# Mutational analysis of an antibody Fv against a putative pterin-4-alpha-carbinolamine dehydratase

A loop arginine, flanked by a tyrosine and a second arginine, was the most distinctive residue of the site on this target, a putative bacterial pterin-4-alpha-carbinolamine dehydratase. All structures and outcomes below were predicted computationally, and none was tested by experiment.

Target sequence: MKLIDQHCTHGAPALDPATIQTRLLDVPEWQAIDGTIAREFTFANYRATIDFVNAIANMAEAQNHHPEMTVGYRRCTVAYTTHSAGGALSDNDFICAARADAIYVQGPSA

Starting Fv: VH: EVTLKESGPALVKPTQTLTLTCTFSGFSLSTSGLIAGWIRQPPGKALEWLANIFVNDEKYYNPSLKNRLTISKDTSKNQVVLTMTNMDPVDTATYYCARVKNQAFDVWGQGTMVTVSS VL: DIQMTQSPSSLSASVGDRVTITCLASEDVNKYLAWYQQKPGKAPKLLIYAASKLQSGVPSRFSGSGSGTDYTLTISSLQPEDFATYYCQQDYPEAETFGGGTKVEIK

In silico complex, binder last:
């Protein structure tokens, strides 16, 4: 089952390092640092940036799993970690990373 | 590793339309959603930006050339295409495609020389 | 609409020299500025992005600085492989503009 077809679950457990490496292959533009995965997204203009931010926010609410976002004029960095897993990575982080990638490629209202 | 390769005619006659194709390898436009552009360089002269295409299909053109340029992408073929109408000898240049990452052209193709001559 | 004035257009230097190239934008480009190196017959290579951030694989002798309209590329100790033409480029907001280039030649 593809990550984008999965849904975040309450209390998702921390992943071991080998599983994290396997999940990163499904989200190759994301980088893992200290229990966090992050990707910087680039846009043509501020409107496109904010439309993306809003689409990510809507997805995060639907999944009940929320990122840290740093929003600039033409960029947005999205970072995921699972606080209930002690600040480690869980499947929820990768599910939402894959969904964020899909939003970027297909567009916010696609 | 990402590579780009330009393809198209080496020789074009004045008034003809030039079509150039940029093919991406080691990277998928349909899954990664990166941004691409075209730049040219007349022999012995500076780089000149032509066009960019963004993930959301927004397109931007060099204002002095916008009436002559069309950029498009075909994500299923992993390609970006540039069309330039009404070619003139002054358009003789090496044409490059490049990927945008971190707000800069981080990967360039090798370039393709296009000569416009009768 | 933004114009980039790059200076000098050419310079001669010896191995080991400190080289400084400047780029002046007609408007504030808010650090949306990159530097490229180009050798004859080759495609440009990205050196610096976001005015001061070093691209992966680029030697640390290259550095970028500046803000607003004034930007600088510095090569702290020129090496034989650094003789090339250098271009600045602004990426703000809806059009890219390259500077006219600076040719760095061996003295």
């Amino acid at each position: 089952m593809k990550l984008i077809d999965q849904h975040c679950t309450h209390g998702a457990p921390a992943l071991d390092p080998a599983t994290i490496q396997t999940r990163l292959l499904d989200v190759p533009e994301w980088q893992a640092i200290d229990g966090t995965i992050a990707r910087e997204f680039t846009f043509a203009n501020y409107r496109a940036t904010i439309d993306f931010v809003n689409a990510i926010a809507n997805m995060a609410e639907a999944q009940n799993h929320h990122p840290e976002m740093t929003v600039g004029y033409r960029r947005c960095t999205v970072a995921y970690t699972t606080h209930s897993a002690g600040g480690a990575l869980s499947d929820n982080d990768f599910i939402c990373a894959a969904r964020a990638d899909a939003i970027y490629v297909q567009g916010p209202s696609a | 590793e990402v590579t780009l390769k330009e393809s198209g005619p080496a020789l074009v006659k004045p008034t003809q339309t030039l079509t150039l194709t940029c093919t991406f390898s080691g990277f998928s436009l349909s899954t990664s959603g990166l941004i691409a552009g075209w730049i040219r360089q007349p022999p012995g002269k500076a780089l000149e930006w032509l066009a960019n295409i963004f993930v959301n299909d927004e397109k931007y053109y060099n204002p002095s050339l916008k009436n002559r340029l069309t950029i498009s992408k075909d994500t299923s073929k992993n390609q970006v295409v540039l069309t330039m109408t009404n070619m003139d000898p002054v358009d003789t240049a090496t044409y490059y495609c490049a990927r945008v990452k971190n707000q800069a052209f981080d990967v360039w193709g090798q370039g393709t020389m296009v000569t416009v001559s009768s | 609409d933004i114009q980039m004035t790059q200076s000098p257009s050419s310079l001669s230097a010896s191995v080991g020299d400190r080289v400084t190239i400047t780029c002046l934008a007609s408007e504030d480009v808010n650090k949306y500025l990159a530097w490229y190196q180009q050798k004859p017959g080759k495609a440009p290579k990205l050196l610096i992005y976001a005015a001061s951030k070093l691209q992966s694989g680029v030697p640390s002798r290259f550095s970028g600085s500046g803000s607003g309209t004034d930007y600088t590329l510095t090569i702290s100790s020129l090496q034989p492989e650094d003789f090339a033409t250098y271009y600045c480029q602004q990426d703000y907001p809806e059009a890219e503009t390259f500077g006219g280039g600076t040719k760095v030649e061996i003295k």

Numbering is sequential along each chain. Antibody residues carry a VH or VL prefix, and unprefixed residues belong to the target. In the starting design, which was the first running best, CDR-H2 lay against F43–N45, Y104 and V105, while CDR-L3 met Y73 and R74.

## Variant 1

VH G33Q, VH I35R and VL P93G had a strongly negative predicted effect. VH I35 had rested on T42 and VL P93 on Y73, while VH G33 had only grazed Y104 and V105. The variant could not be placed reliably, so the loss of nonpolar packing remained only a possible cause.

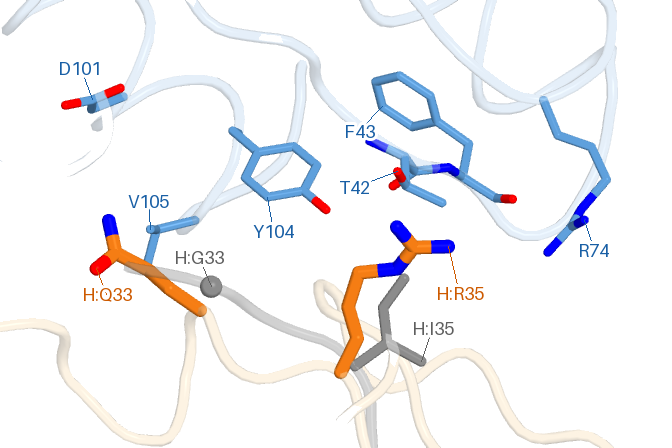
VH I35R and VH G33Q overlaid on the earlier pose near T42, Y104 and V105, with old side chains gray, new ones orange and target residues blue. Only one of the repeated predictions is pictured each time, with dashes for its possible hydrogen bonds; a bond that most other predictions lack is treated as absent in the text.

## Variant 2

With VH F27N, VH T31L and VH K101R, predicted affinity was much lower. VH K101 had formed a salt bridge with E29, whereas the other two positions were peripheral. Arginine preserved the charge, and without a dependable pose the contacts did not explain the decline.

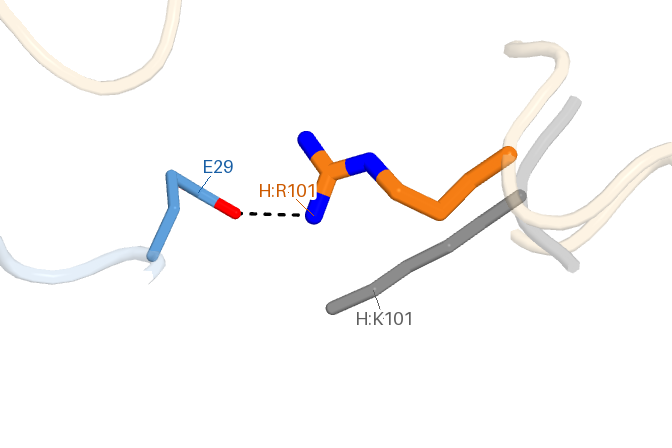
VH K101R beside target E29.

## Variant 3

VH S32D, VH F54E and VL D91W were expected to reduce affinity. VH S32 had contacted E29 and R39, VH F54 had covered F43 and A44, and VL D91 had paired with R74. The new pose was uncertain, but charging a nonpolar contact and removing a salt bridge were both plausible costs.

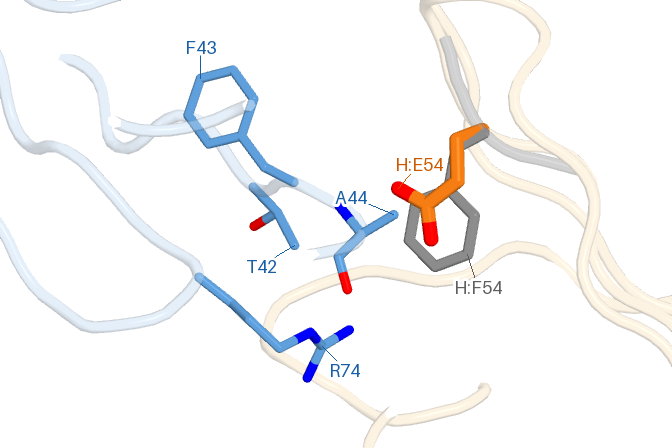
VH F54E overlaid on the earlier pose near T42, F43 and A44.

## Variant 4

The variant carrying VH L29I, VH S32W and VL P93E was predicted to bind far more weakly. VH L29 had scarcely reached V105. Tryptophan may have been too bulky for the serine's place beside E29 and R39, and the proline against Y73 was gone, but no reliable pose confirmed either explanation.

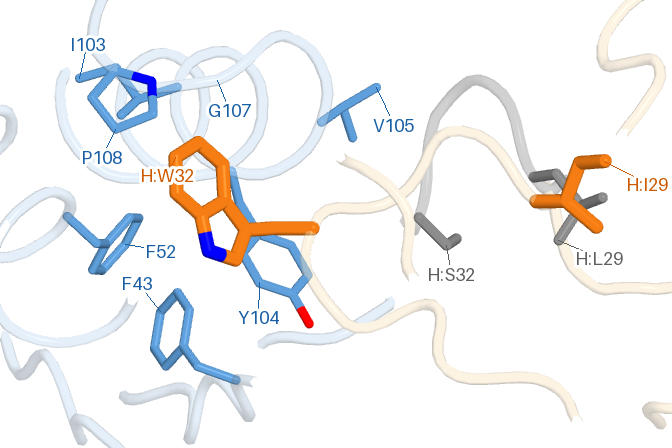
VH S32W and VH L29I overlaid on the earlier pose near Y104 and V105.

## Variant 5

Predicted affinity fell sharply with VH S30M, VH Q103R and VL Y92V. Both VH positions had made marginal contacts, while VL Y92 had lain against Y73. Although the complex was poorly defined, the smaller valine may have lost packing, and the arginine may have been repelled by R74 and R75.

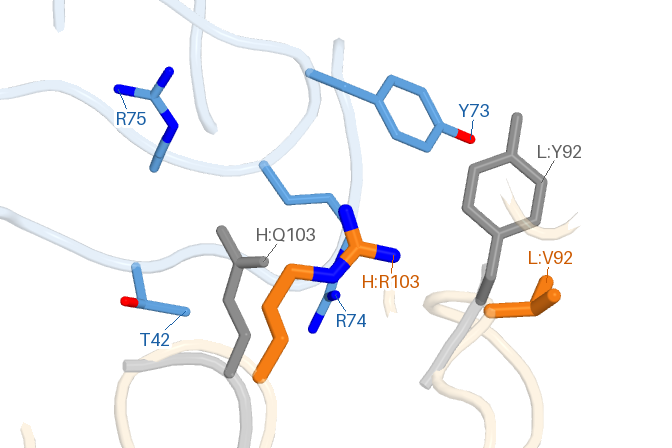
VH Q103R and VL Y92V overlaid on the earlier pose near Y73, R74 and R75.

## Variant 6

VH T31Y, VH Q103Y and VL Y32L were expected to reduce affinity greatly. Two lightly engaged positions received large rings, while the CDR-L1 tyrosine that had leaned on Y73 was removed. No trustworthy pose distinguished crowding from lost aromatic contact.

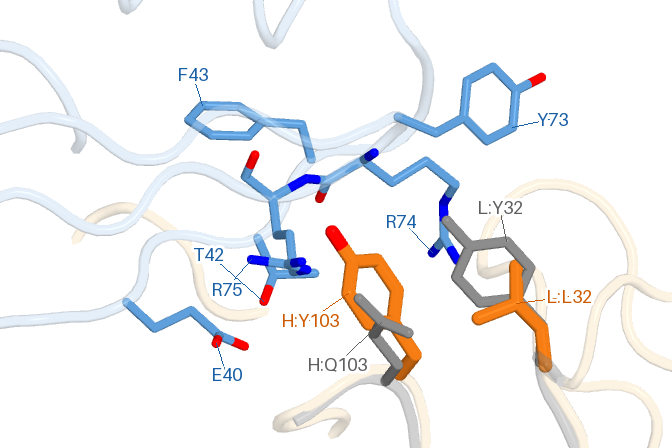
VH Q103Y and VL Y32L overlaid on the earlier pose near T42, Y73 and R75.

## Variant 7

The predicted effect of VH F54V, VH Y60D and VL Y92N was strongly negative. Three aromatic rings that had covered F43, A44 and Y73 disappeared together, including the one that hydrogen-bonded to N45. Reduced packing was a reasonable inference, although the variant's placement was uncertain.

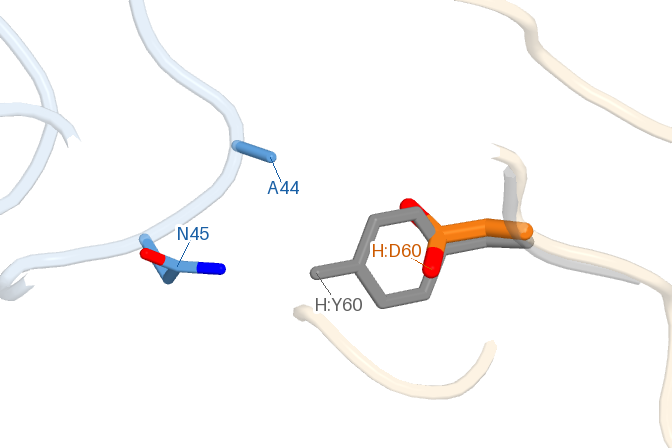
VH Y60D overlaid on the earlier pose near A44 and N45.

## Variant 8

VH S30K, VH N56E and VL Y32L gave much lower predicted affinity. The two VH residues had merely brushed V105 and A48, and no dependable new pose emerged. As in variant 6, the VL Y32 ring against Y73 was removed, but neither variant isolated that change.

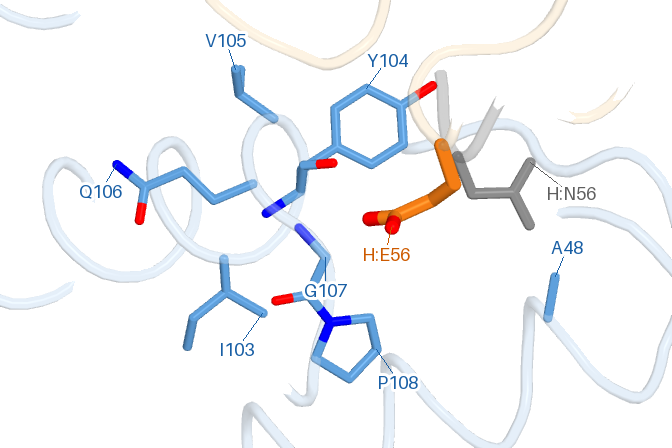
VH N56E overlaid on the earlier pose near A48, Y104 and G107.

## Variant 9

VH Y60N was expected to enhance affinity and became the running best. The CDR-H2 tyrosine had rested on A44 and hydrogen-bonded to N45, whereas asparagine bonded to the A44 backbone. A short amide probably suited this loop better than a bulky ring. Elsewhere, VH F54 gained contact with R74, and VL Y32 exchanged Y73 for packing and a hydrogen bond with R75.

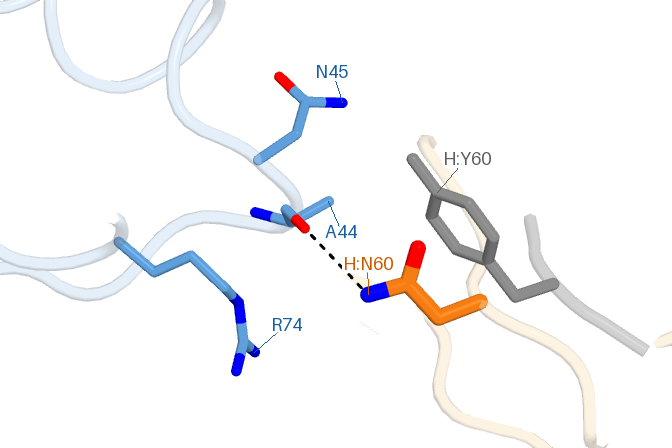
VH Y60N with target A44, N45 and R74.

## Variant 10

Adding VH I35R, VH E58S and VL P93D had a positive predicted effect, and all three were carried forward. The local contacts did not explain this. VH R35 traded packing on T42 for proximity to the like charges of R74 and R75, and VH S58 lost the bond to N45. VL D93 kept a backbone hydrogen bond to R74 but left Y73.

Compensation may have come from elsewhere: VH F54 reached T42, VH N60 settled against A44, and VH Q103 bonded to E40, although the salt bridge between VH K101 and E29 was lost.

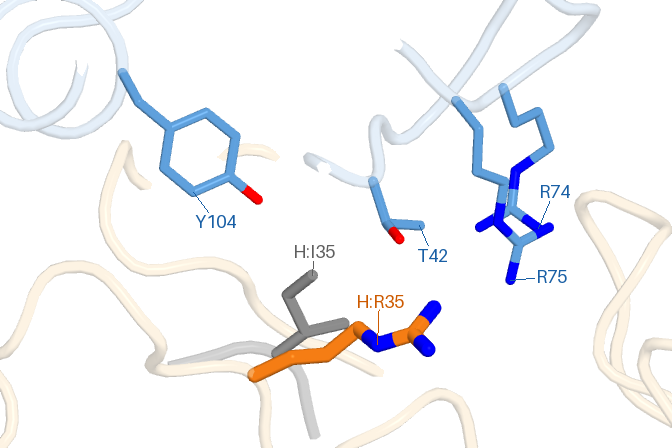
VH I35R with target T42, R74, R75 and Y104.

## Variant 11

With VL D91R alone, the Fv was predicted to bind more weakly than the running best. The CDR-L3 aspartate had formed salt bridges with both R74 and R75. Arginine retained the backbone hydrogen bonds but put positive charge beside R75, suggesting that charge complementarity mattered here.

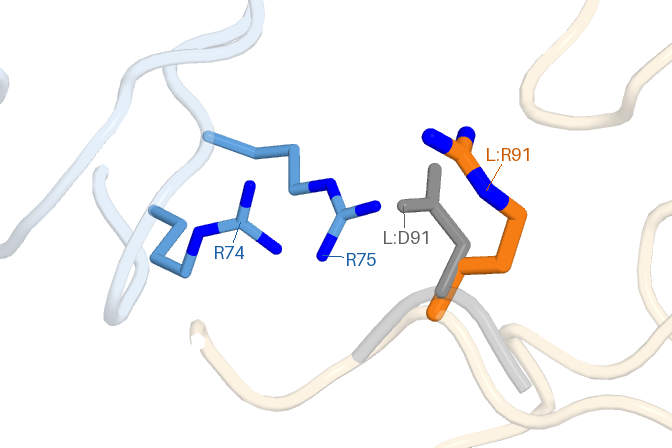
VL D91R facing target R74 and R75.

## Variant 12

For VL D91W, predicted affinity was far lower. Again the backbone bonds survived and both salt bridges vanished. VH S32 also lost its backbone bond to R39 and its contact with D101, so the bulky indole may have disturbed the wider interface as well.

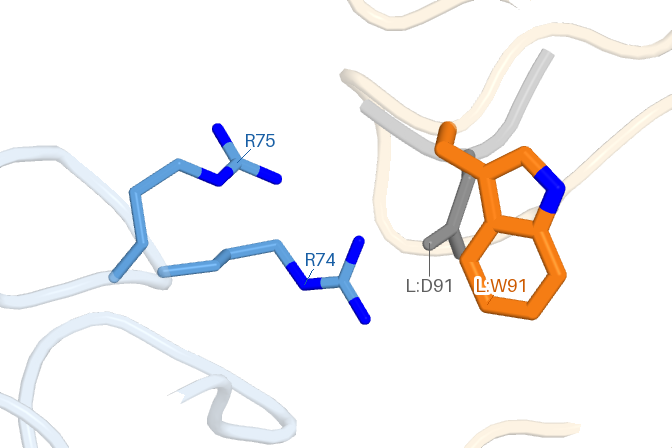
VL D91W facing target R74 and R75.

## Variant 13

VH F54A, VH V55L and VL E94W were expected to reduce affinity severely. Alanine kept none of the phenylalanine's steady packing across T42–A44, and leucine touched V105 but no longer Y104. Tryptophan lay on R74, abandoning the glutamate's contacts with N45 and Y73. Any of these losses could have contributed.

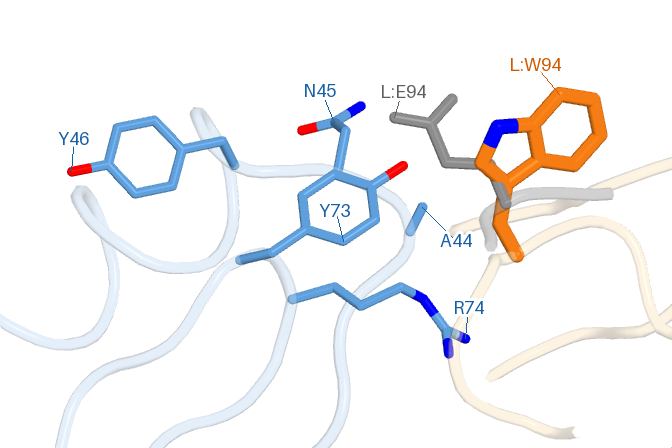
VL E94W with target N45, Y73 and R74.

## Variant 14

Much weaker binding was predicted for VH S32D, VH F54Q and VH N56I. Aspartate lost the serine's hydrogen bonds to R39 and its contact with D101, perhaps through repulsion between the acids. Glutamine still met F43 and A44 but not T42, while isoleucine preserved the contact with G107.

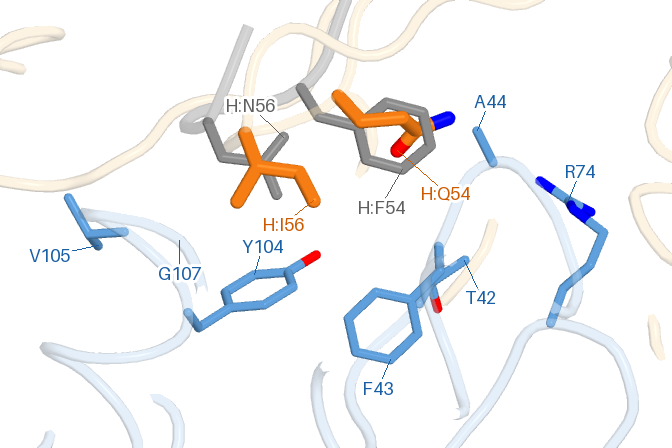
VH F54Q and VH N56I with target T42, F43, A44 and G107.

## Variant 15

Together, VH R35H, VL Y32R and VL Y92R had a large negative predicted effect. Histidine removed a repulsive charge and hydrogen-bonded to T42 and Y104. However, VL R32 gave up the bond to E40 and sat near the positive R75, while VL R92 largely withdrew from Y73 and R74. VH S32 also lost its bonds to R39, and these costs apparently outweighed any gain.

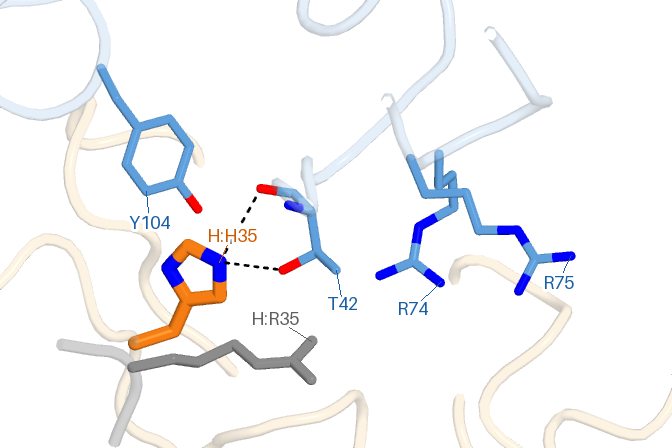
VH R35H with target T42, R74, R75 and Y104.

## Variant 16

VH G33Y, VL D93V and VL E94Y left predicted affinity far below that of the running best. VH Y33 gained packing on E29 and VL V93 on Y73, but VL Y94 lost the glutamate's hold on N45 and Y73. Backbone bonds from VL positions 92 and 93 to R74 also disappeared. The loop's polar network was probably worth more than the new contacts, even with a salt bridge from VL E96 to R74.

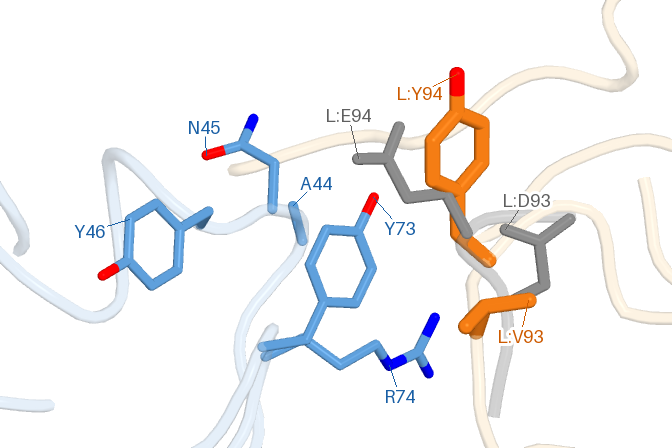
VL E94Y and VL D93V with target N45, Y73 and R74.

## Variant 17

With VH R35I, VH S58A and VH Q103D, the Fv was predicted to bind more tightly, and all three were kept. Isoleucine restored packing on T42 and removed positive charge near R74 and R75, while VH position 58 remained marginal. The CDR-H3 aspartate exchanged a hydrogen bond to E40 for one to T42 and a salt bridge with R75, albeit close to the negative E40. Better charge matching was a likely cause, though no mutation was isolated.

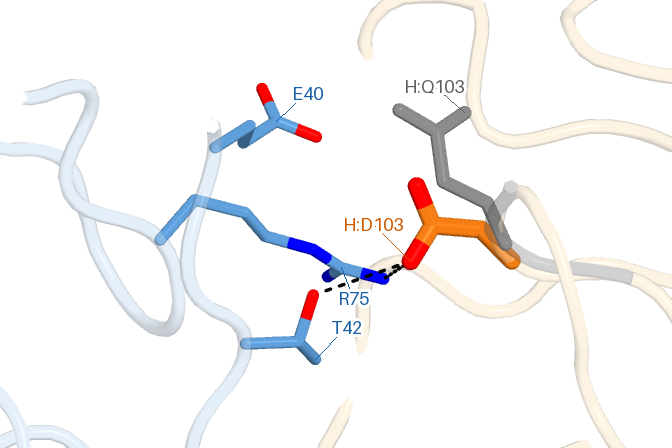
VH Q103D with target E40, T42 and R75.

## The resulting interface

Variant 17 was the best overall, with far higher predicted affinity than the start. Its net mutations were VH E58A, VH Y60N, VH Q103D and VL P93D.

Final Fv: VH: EVTLKESGPALVKPTQTLTLTCTFSGFSLSTSGLIAGWIRQPPGKALEWLANIFVNDAKNYNPSLKNRLTISKDTSKNQVVLTMTNMDPVDTATYYCARVKNDAFDVWGQGTMVTVSS VL: DIQMTQSPSSLSASVGDRVTITCLASEDVNKYLAWYQQKPGKAPKLLIYAASKLQSGVPSRFSGSGSGTDYTLTISSLQPEDFATYYCQQDYDEAETFGGGTKVEIK

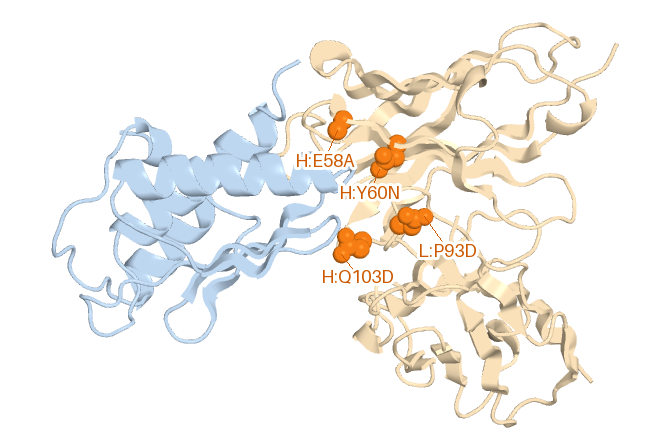
The final complex, with the target pale blue, the binder pale orange and side chains that differ from the start as orange spheres.

The predictions favored acidic side chains facing R74 and R75, most clearly at VL 91 and, less directly, at VH 103. Around them, the best design had tyrosines at VL 32 and VL 92 against R75 and Y73, and acids at VL 93 and VL 94 hydrogen-bonding to Y73.

Along T42–A44, the favored combination was isoleucine at VH 35, an aromatic ring at VH 54 and a short amide at VH 60, of which only the last was tested alone. A small serine at VH 32 bonded to R39, while VH V55 and VH N56 engaged Y104 and V105. The predictions disfavored a positive or bulky residue at VL 91, as well as combinations that replaced VH S32, VH F54, VL E94 or either of the two VL tyrosines.